# Mutations in a nanobody designed against PhnB

The starting design was a 113-residue nanobody (VHH), modelled against a helix and neighbouring strands of the PhnB protein from Polyangia. All structures and binding effects described here were computed, and none was measured experimentally.

Target sequence: MRFMMMMMSTEPSESDLPPDPKLGAAIGKFTVEMMKAGVVLMTGGLGPSSMATRIHLEGGVTSAVDGPFPESKELASGFAIIQVKSKEEALEYGRRFMAVHKEALGPSYQGVLEIRPLVGPEDLHR

Starting nanobody sequence: QVQLQESGGGLVQPGGSLRLSCAASGTIISLVTMGWYRQAPGKERELVASILNLGLTYYAESVEGRFTISRDNVKNTLYLQMNSLKPEDTAMYYCRDFFGDSWGQGTQVTVSS

Here is the predicted structure of the unmutated complex.
């Protein structure tokens, strides 16, 4: 089963504050453990919403709105695509990933990891 | 369709070096996890090394410090530099595109005294 894991960003990753190097090292170590299991298919980092553009379509008309989007509560900052045996396995990787954040950033850290199944070509043609 | 073609295997003495190549088409190797597996006779295929699209690498403990995975994104080619080769490294070596779940046909590496 394939899942997309999306790290949702709010204010701290959208600010001028530097990234925490302790978190970066801990994420790297956890990612290597996932690679050892052979479950990581693809990863990506996303720029802040100040680099983003939204294309709106309304009434047959397109318009572009440039970021930043400070009112948006859930902005993706990064993603991974994983292949695992079950949703429960994906959720366990997600819990471990968020535990890495808690350990590196402390118990006051708040974040959202969204885990969605990838739909295959057979699912799209039905 | 993803096509992967390994090359660079051969017969080498213990302590020698080889560089394996995997030419890829039908995939962009810089966008996906790529890796090298090996299979010795009578054994299961094992992950030797992998590289994420963003460049983070993994090595099996048995090869860490001796093998280096790399890629040339312009040539769309994955490499495995194999140094300080041991008889235990004797195997068929396979390239894998993890996202496409695709394998090459393999290249034989034989390390003998």
């Amino acid at each position: 089963m394939r899942f997309m894991m999306m790290m949702m960003s709010t204010e701290p990753s959208e600010s001028d504050l530097p990234p925490d190097p302790k978190l970066g090292a801990a994420i790297g170590k956890f990612t290597v453990e996932m690679m050892k299991a052979g479950v990581v298919l693809m990863t990506g980092g996303l720029g802040p919403s100040s680099m983003a553009t939204r294309i709106h379509l309304e009434g047959g008309v397109t318009s572009a709105v440039d970021g930043p989007f400070p009112e948006s509560k859930e902005l993706a900052s990064g993603f991974a695509i994983i292949q695992v045996k079950s949703k429960e396995e994906a959720l366990e990787y997600g819990r471990r990933f968020m535990a890495v954040h808690k350990e590196a950033l402390g118990p006051s850290y708040q974040g959202v990891l969204e885990i969605r199944p990838l739909v295959g070509p057979e699912d799209l043609h039905r | 369709q993803v096509q992967l073609q390994e090359s660079g295997g051969g017969l080498v003495q213990p302590g020698g070096s080889l560089r394996l190549s995997c030419a890829a088409s039908g995939t962009i190797i810089s966008l996906v996890t790529m890796g090298w597996y090996r299979q010795a006779p009578g054994k299961e295929r094992e992950l030797v090394a992998s590289i994420l699209n963003l460049g983070l690498t993994y090595y099996a403990e048995s090869v860490e410090g001796r093998f280096t995975i790399s890629r040339d994104n312009v040539k769309n080619t994955l490499y495995l530099q194999m140094n300080s080769l041991k008889p235990e490294d004797t195997a068929m070596y396979y390239c894998r595109d993890f996202f496409g779940d695709s394998w090459g046909q393999g290249t034989q590496v034989t390390v003998s005294s």

Residues are numbered sequentially along each chain, not by an antibody scheme. In the binder's CDR1, Thr33 hydrogen-bonded to the backbone of target Val40 and Leu41. In CDR2, Leu52, Leu56 and Tyr58 gathered around Met35 of the target helix, while Asn53 hydrogen-bonded to target Thr43 and Leu54 lay against target Thr43 and Gly44. In CDR3, Phe98 and Phe99 both rested on target Leu41.

## Tyr58 to Asp and Phe99 to Leu

The predicted effect of Tyr58 to Asp with Phe99 to Leu on binding was strongly negative. Tyr58 had covered target Met35 and Lys36, and Phe99 had contacted target Leu41 and Ile81 while its backbone bonded to target Arg2. The new design could not be placed reliably. Removing two aromatic rings from largely nonpolar surfaces was a plausible cause, and the starting design remained the running best.

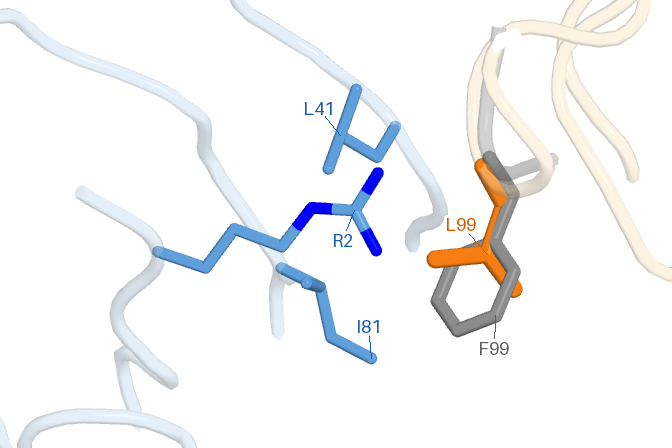
Binder Phe99 to Leu near target Arg2, Leu41 and Ile81, with the old side chain gray, the new one orange and target residues blue. Each close-up shows one of several predicted models, with close polar atoms joined by dashes; the discussion ignores those that don't recur across predictions.

## Leu56 to Met and Phe99 to Tyr

The design carrying Leu56 to Met and Phe99 to Tyr was predicted to bind about as well as the running best. Met56 kept target Thr31 and Met35 but traded Val32 for Gly28. Tyr99 preserved the phenylalanine's contacts and added target Met42, while binder Leu54 lost target Gly44. These conservative mutations appeared to redistribute the packing without net benefit, and neither was retained.

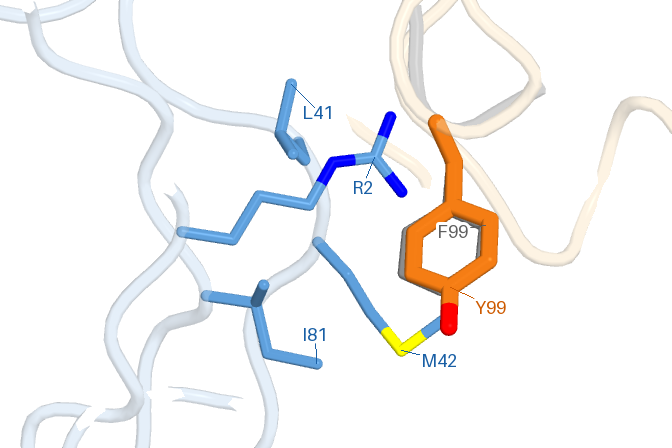
Binder Phe99 to Tyr beside target Arg2, Leu41, Met42 and Ile81.

## Tyr58 to Met and Tyr59 to Ile

Tyr58 to Met and Tyr59 to Ile, placed in the running best, were favorable to predicted binding. Met58 held the tyrosine's contacts with target Met35 and Lys36 and also reached Val32, suggesting that a flexible nonpolar chain followed the helix surface well. Ile59 grazed target Lys36, whereas Tyr59 had made no consistent contact, and binder Leu54 stopped packing against target Thr43. The two contributions could not be separated, and this design became the running best.

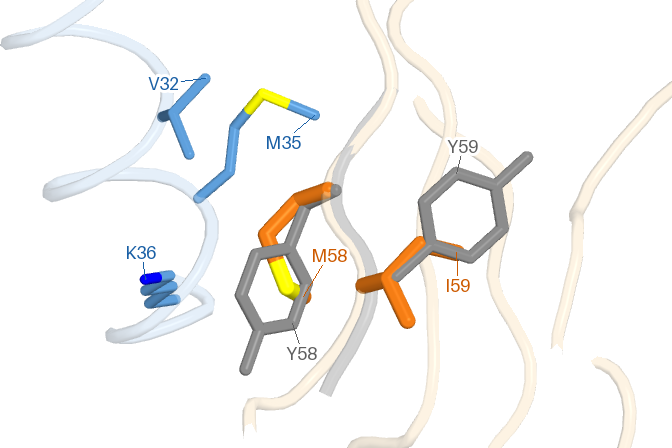
Binder Tyr58 to Met and Tyr59 to Ile, with target Val32, Met35 and Lys36.

## Asn53 to His and Met58 to Ser

Compared with the running best, Asn53 to His with Met58 to Ser produced much looser predicted binding. Asn53 had hydrogen-bonded to both the backbone and side chain of target Thr43, and Met58 had spanned target Val32, Met35 and Lys36. No dependable binding geometry emerged. Histidine may have fitted those hydrogen bonds poorly, and serine was probably too short and polar to cover the helix. Both were discarded.

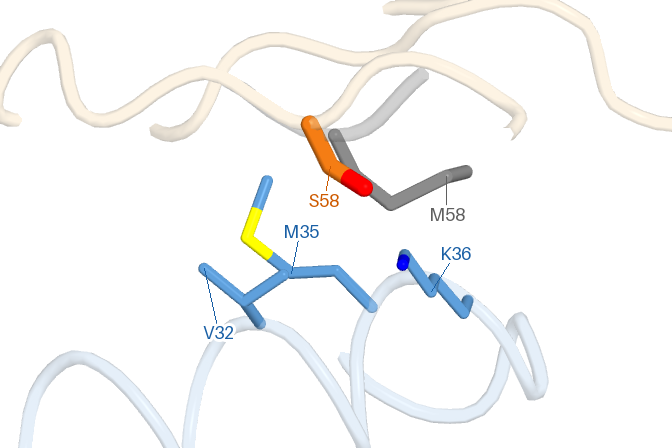
Binder Met58 to Ser near target Val32, Met35 and Lys36.

## Leu52 to Ser and Leu56 to Phe

The computed effect of Leu52 to Ser with Leu56 to Phe on binding was negative. Ser52 still met target Met35 but no longer reached Val40. Phe56 kept target Thr31 and gained Gly28, giving up Val32 and Met35. Thinner nonpolar coverage around target Met35 may have accounted for the decline, and the running best was unchanged.

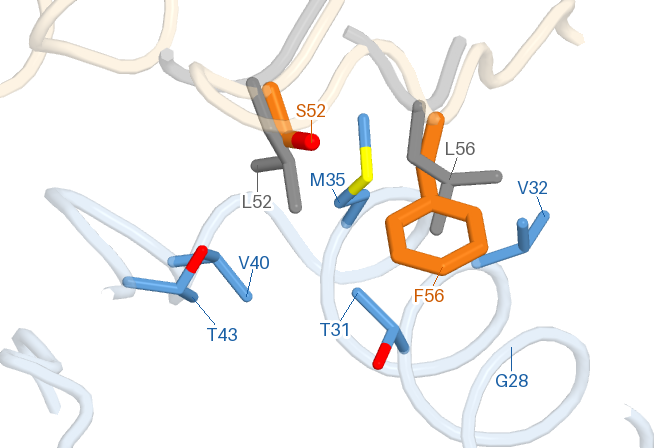
Binder Leu52 to Ser and Leu56 to Phe, with target Gly28, Thr31, Val32, Met35, Val40 and Thr43.

## Leu52 to Ile and Phe98 to Glu

The design with Leu52 to Ile and Phe98 to Glu was predicted to bind far worse. Ile52 retained target Met35 but lost Val40. Where Phe98 had lain against target Gly38 and Leu41, Glu98 only brushed target Arg2, Val40 and Leu41. A carboxylate is a poor substitute for a ring on a nonpolar surface, and any attraction to the nearby arginine apparently did not compensate. The pair was not carried forward.

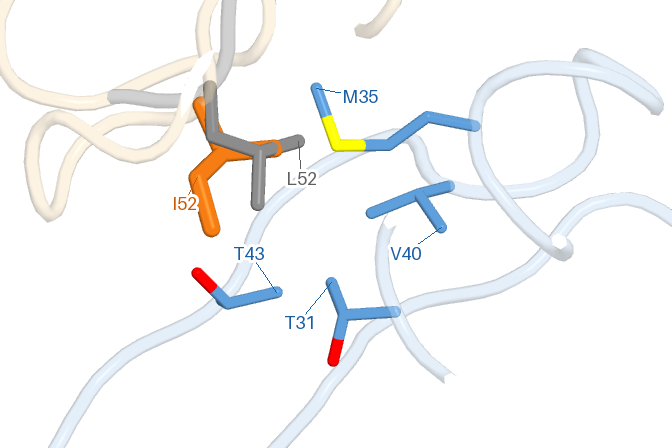
Binder Leu52 to Ile among target Thr31, Met35, Val40 and Thr43.

## Ser50 to Arg and Ile59 to Leu

In the running best, Ser50 to Arg and Ile59 to Leu were highly unfavorable to predicted binding. Both CDR2 positions had made only marginal contact, Ser50 with target Met35 and Ile59 with target Lys36. The mutated binder had no well-defined placement. One possibility was that a long, charged arginine crowded the packing around target Met35. Neither mutation was kept.

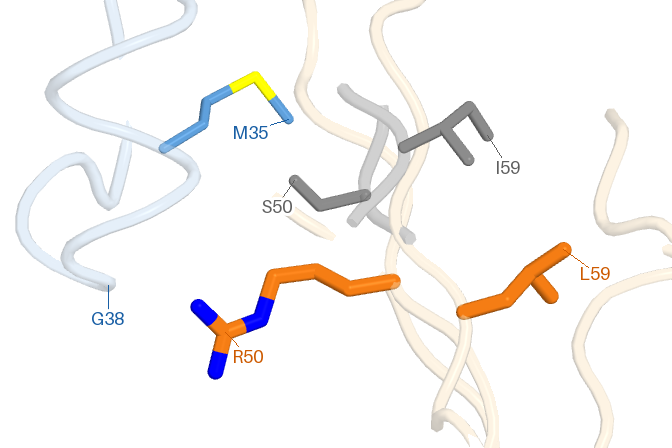
Binder Ser50 to Arg and Ile59 to Leu, with target Met35 and Gly38.

## Asn53 to Arg and Phe99 to Tyr

Asn53 to Arg with Phe99 to Tyr produced far looser modelled binding than the running best. Asn53 had bonded to target Thr43, and Phe99 had engaged target Arg2, Met42 and Ile81, but the new complex was too uncertain to assign contacts. Because Tyr99 had been tolerated in an earlier design, suspicion fell on Arg53, which was probably too long to reproduce the asparagine's hydrogen bonds. The design was set aside.

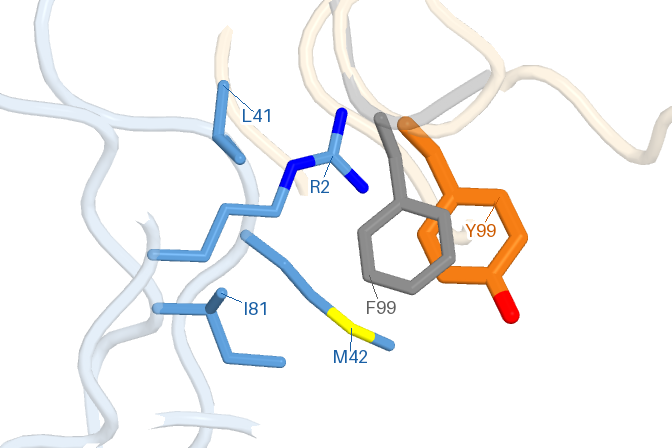
Binder Phe99 to Tyr, laid onto the earlier design's pose, with target Arg2, Leu41, Met42 and Ile81.

## Ile29 to Val and Leu52 to Ile

The predicted effect of Ile29 to Val with Leu52 to Ile on binding was positive. Position 29 in CDR1 made no lasting target contact before or after. Ile52 stayed on target Met35 and exchanged Val40 for Thr43, while binder Leu56 gained target Gly28 and binder Leu54 lost target Gly44. Isoleucine's branching near the backbone may have adjusted how CDR2 sat, although an indirect effect of Val29 was also possible.

Both mutations entered the running best. The result also pointed to Glu98 as the likelier liability in the earlier design containing Ile52.

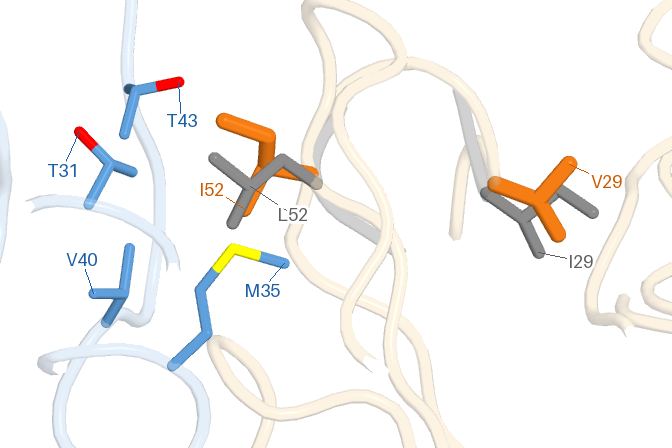
Binder Leu52 to Ile and Ile29 to Val, with target Thr31, Met35, Val40 and Thr43.

## Leu31 to Val and Leu54 to Asp

The design bearing Leu31 to Val and Leu54 to Asp was predicted to bind better. In CDR1, Val31 settled against target Met42, which the longer leucine had only skimmed. Leu54 had been in slight contact with target Thr43 and Gly45, whereas Asp54 had no regular partner, and binder Ile52 lost target Thr43. The gain could have reflected a closer fit at position 31, the replacement of an underused hydrophobic group with one suited to water, or both. This design became the running best.

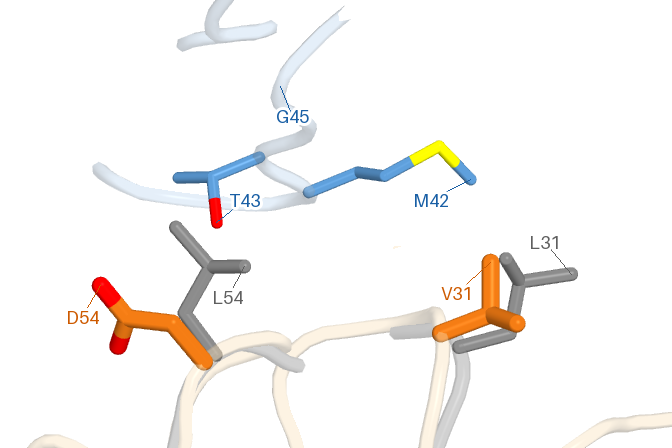
Binder Leu31 to Val and Leu54 to Asp, with target Met42, Thr43 and Gly45.

## Ile52 to Asn and Met58 to Tyr

Introduced into the running best, Ile52 to Asn and Met58 to Tyr were unfavorable to computed binding. Each position kept its target partners: Met35 for Asn52, and Val32, Met35 and Lys36 for Tyr58. The losses lay elsewhere, as binder Thr33 gave up a hydrogen bond to the backbone of target Leu41 and binder Leu56 left target Val32 and Met35. A polar amide and a bulkier ring may together have displaced these neighbours. Both mutations were dropped.

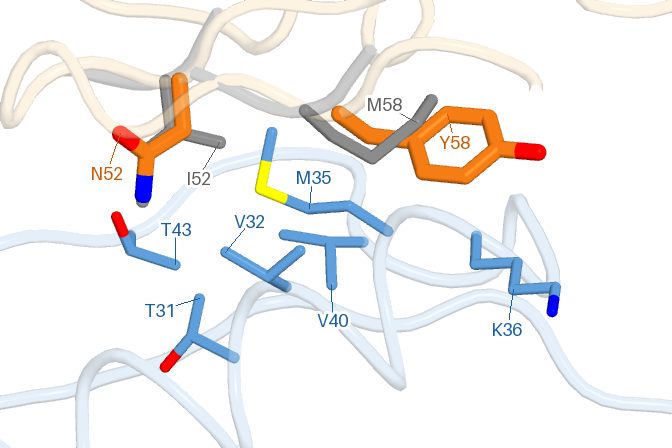
Binder Ile52 to Asn and Met58 to Tyr, with target Thr31, Val32, Met35, Lys36, Val40 and Thr43.

## Ile51 to Met and Phe99 to Val

Relative to the running best, Ile51 to Met with Phe99 to Val gave much weaker predicted binding. Position 51 in CDR2 remained at the fringe of target Met35. Val99 kept the backbone hydrogen bond to target Arg2 and the contact with Leu41 but lost Met42 and Ile81, and binder Phe98 also came away from target Leu41. Valine appeared too small to cover the surface beneath the ring. The running best stood.

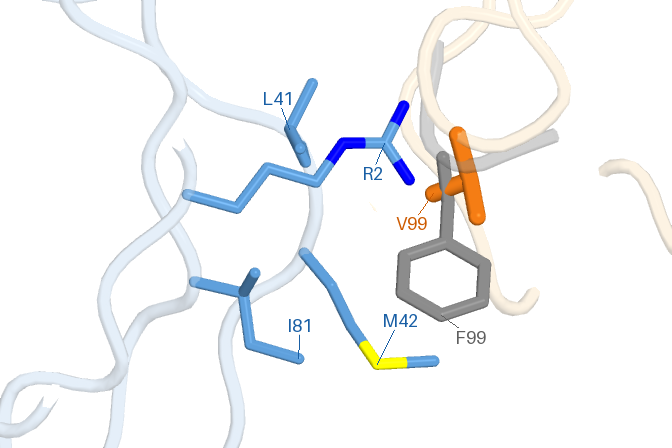
Binder Phe99 to Val near target Arg2, Leu41, Met42 and Ile81.

## Phe98 to Arg and Phe99 to Ile

The modelled effect of Phe98 to Arg with Phe99 to Ile on binding was strongly negative. Arg98 stayed against target Leu41 and replaced packing at target Gly38 with a hydrogen bond to its backbone. Ile99 retained target Arg2 and Met42 but lost Leu41 and Ile81. The new hydrogen bond apparently could not offset the removal of both CDR3 rings, and the design was not retained.

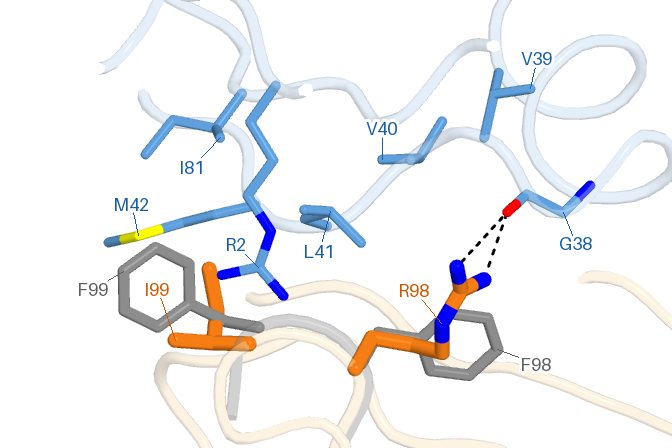
Binder Phe98 to Arg and Phe99 to Ile, with target Arg2, Gly38 through Met42, and Ile81.

## Gly55 to Asn and Met58 to Tyr

The design combining Gly55 to Asn and Met58 to Tyr was predicted to bind far worse. Neither residue at position 55 steadily engaged the target. Tyr58 kept target Met35 and Lys36 but lost Val32, while binder Ile52 gained target Met42 and Thr43. These contacts did not explain so large a decline. Glycine may have allowed a CDR2 turn that asparagine strained, but its effect was not isolated. Neither mutation was adopted.

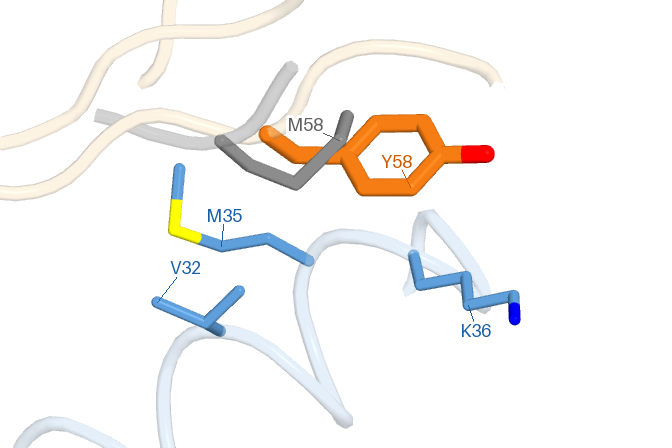
Binder Met58 to Tyr beside target Val32, Met35 and Lys36.

## Thr33 to Phe and Phe99 to Lys

Thr33 to Phe and Phe99 to Lys, placed in the running best, were highly unfavorable to predicted binding. Thr33 had bonded to the backbone of target Val40 and Leu41, and Phe99 had covered target Leu41, Met42 and Ile81. No credible arrangement of the new complex was obtained. Phenylalanine lacks threonine's hydroxyl and needs more room, while lysine would bring charge to a nonpolar patch, so either could have been responsible. Both were discarded.

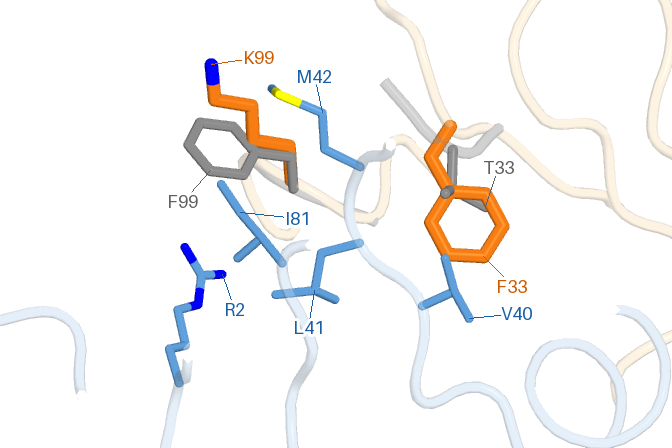
Binder Thr33 to Phe and Phe99 to Lys, laid onto the earlier design's pose, with target Arg2, Val40, Leu41, Met42 and Ile81.

## Val31 to His and Asp101 to Tyr

Val31 to His with Asp101 to Tyr produced far looser predicted binding than the running best. Val31 had rested on target Met42, and Asp101 in CDR3 had lightly touched target Arg2. The new design's position on the target was unresolved. Histidine may have been too large or polar for its site, and tyrosine may have removed a useful charge attraction. The running best did not change.

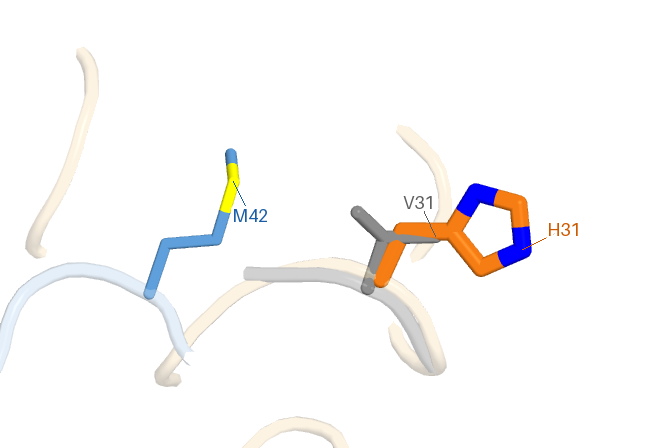
Binder Val31 to His, laid onto the earlier design's pose, beside target Met42.

## The final design and the target's preferences

The best design overall carried Ile29 to Val, Leu31 to Val, Leu52 to Ile, Leu54 to Asp, Tyr58 to Met and Tyr59 to Ile. It was predicted to bind far better than the starting design, and its interface was modelled with confidence.

Final nanobody sequence: QVQLQESGGGLVQPGGSLRLSCAASGTIVSVVTMGWYRQAPGKERELVASIINDGLTMIAESVEGRFTISRDNVKNTLYLQMNSLKPEDTAMYYCRDFFGDSWGQGTQVTVSS

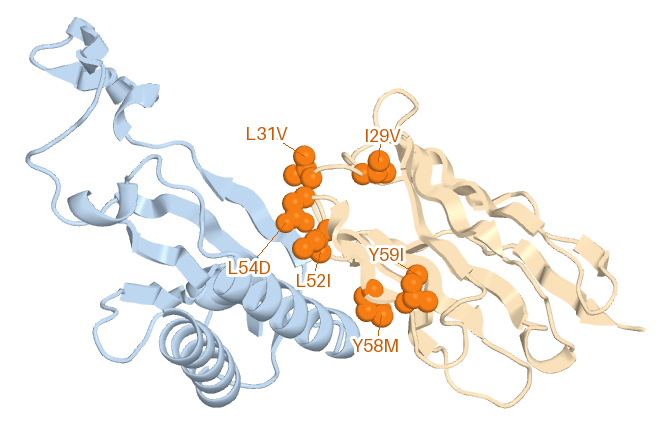
The whole final complex, with the target pale blue, the binder pale orange and side chains that differ from the start shown as orange spheres.

The predictions favored medium-sized nonpolar side chains around Met35 of the target helix, supplied by binder Ile52, Leu56 and Met58. Along the adjoining strand they favored compact CDR1 residues, with Val31 against target Met42 and Thr33 bonding to the backbone of target Val40 and Leu41. In CDR3 they favored aromatic rings at positions 98 and 99 over target Gly38, Leu41, Met42 and Ile81. The backbone hydrogen bond from binder position 99 to target Arg2 did not appear sufficient without that packing.

Because mutations came in pairs, individual liabilities remained inferences. The predictions supported keeping binder Asn53 and Gly55, although neither was among the final design's main contacts. They disfavored designs with polar replacements at binder positions 52 or 58, bulky ones at 31, 33 or 50, or aliphatic or charged residues in place of the CDR3 rings. New charge was accommodated at binder position 54, where it lay clear of the packed interface.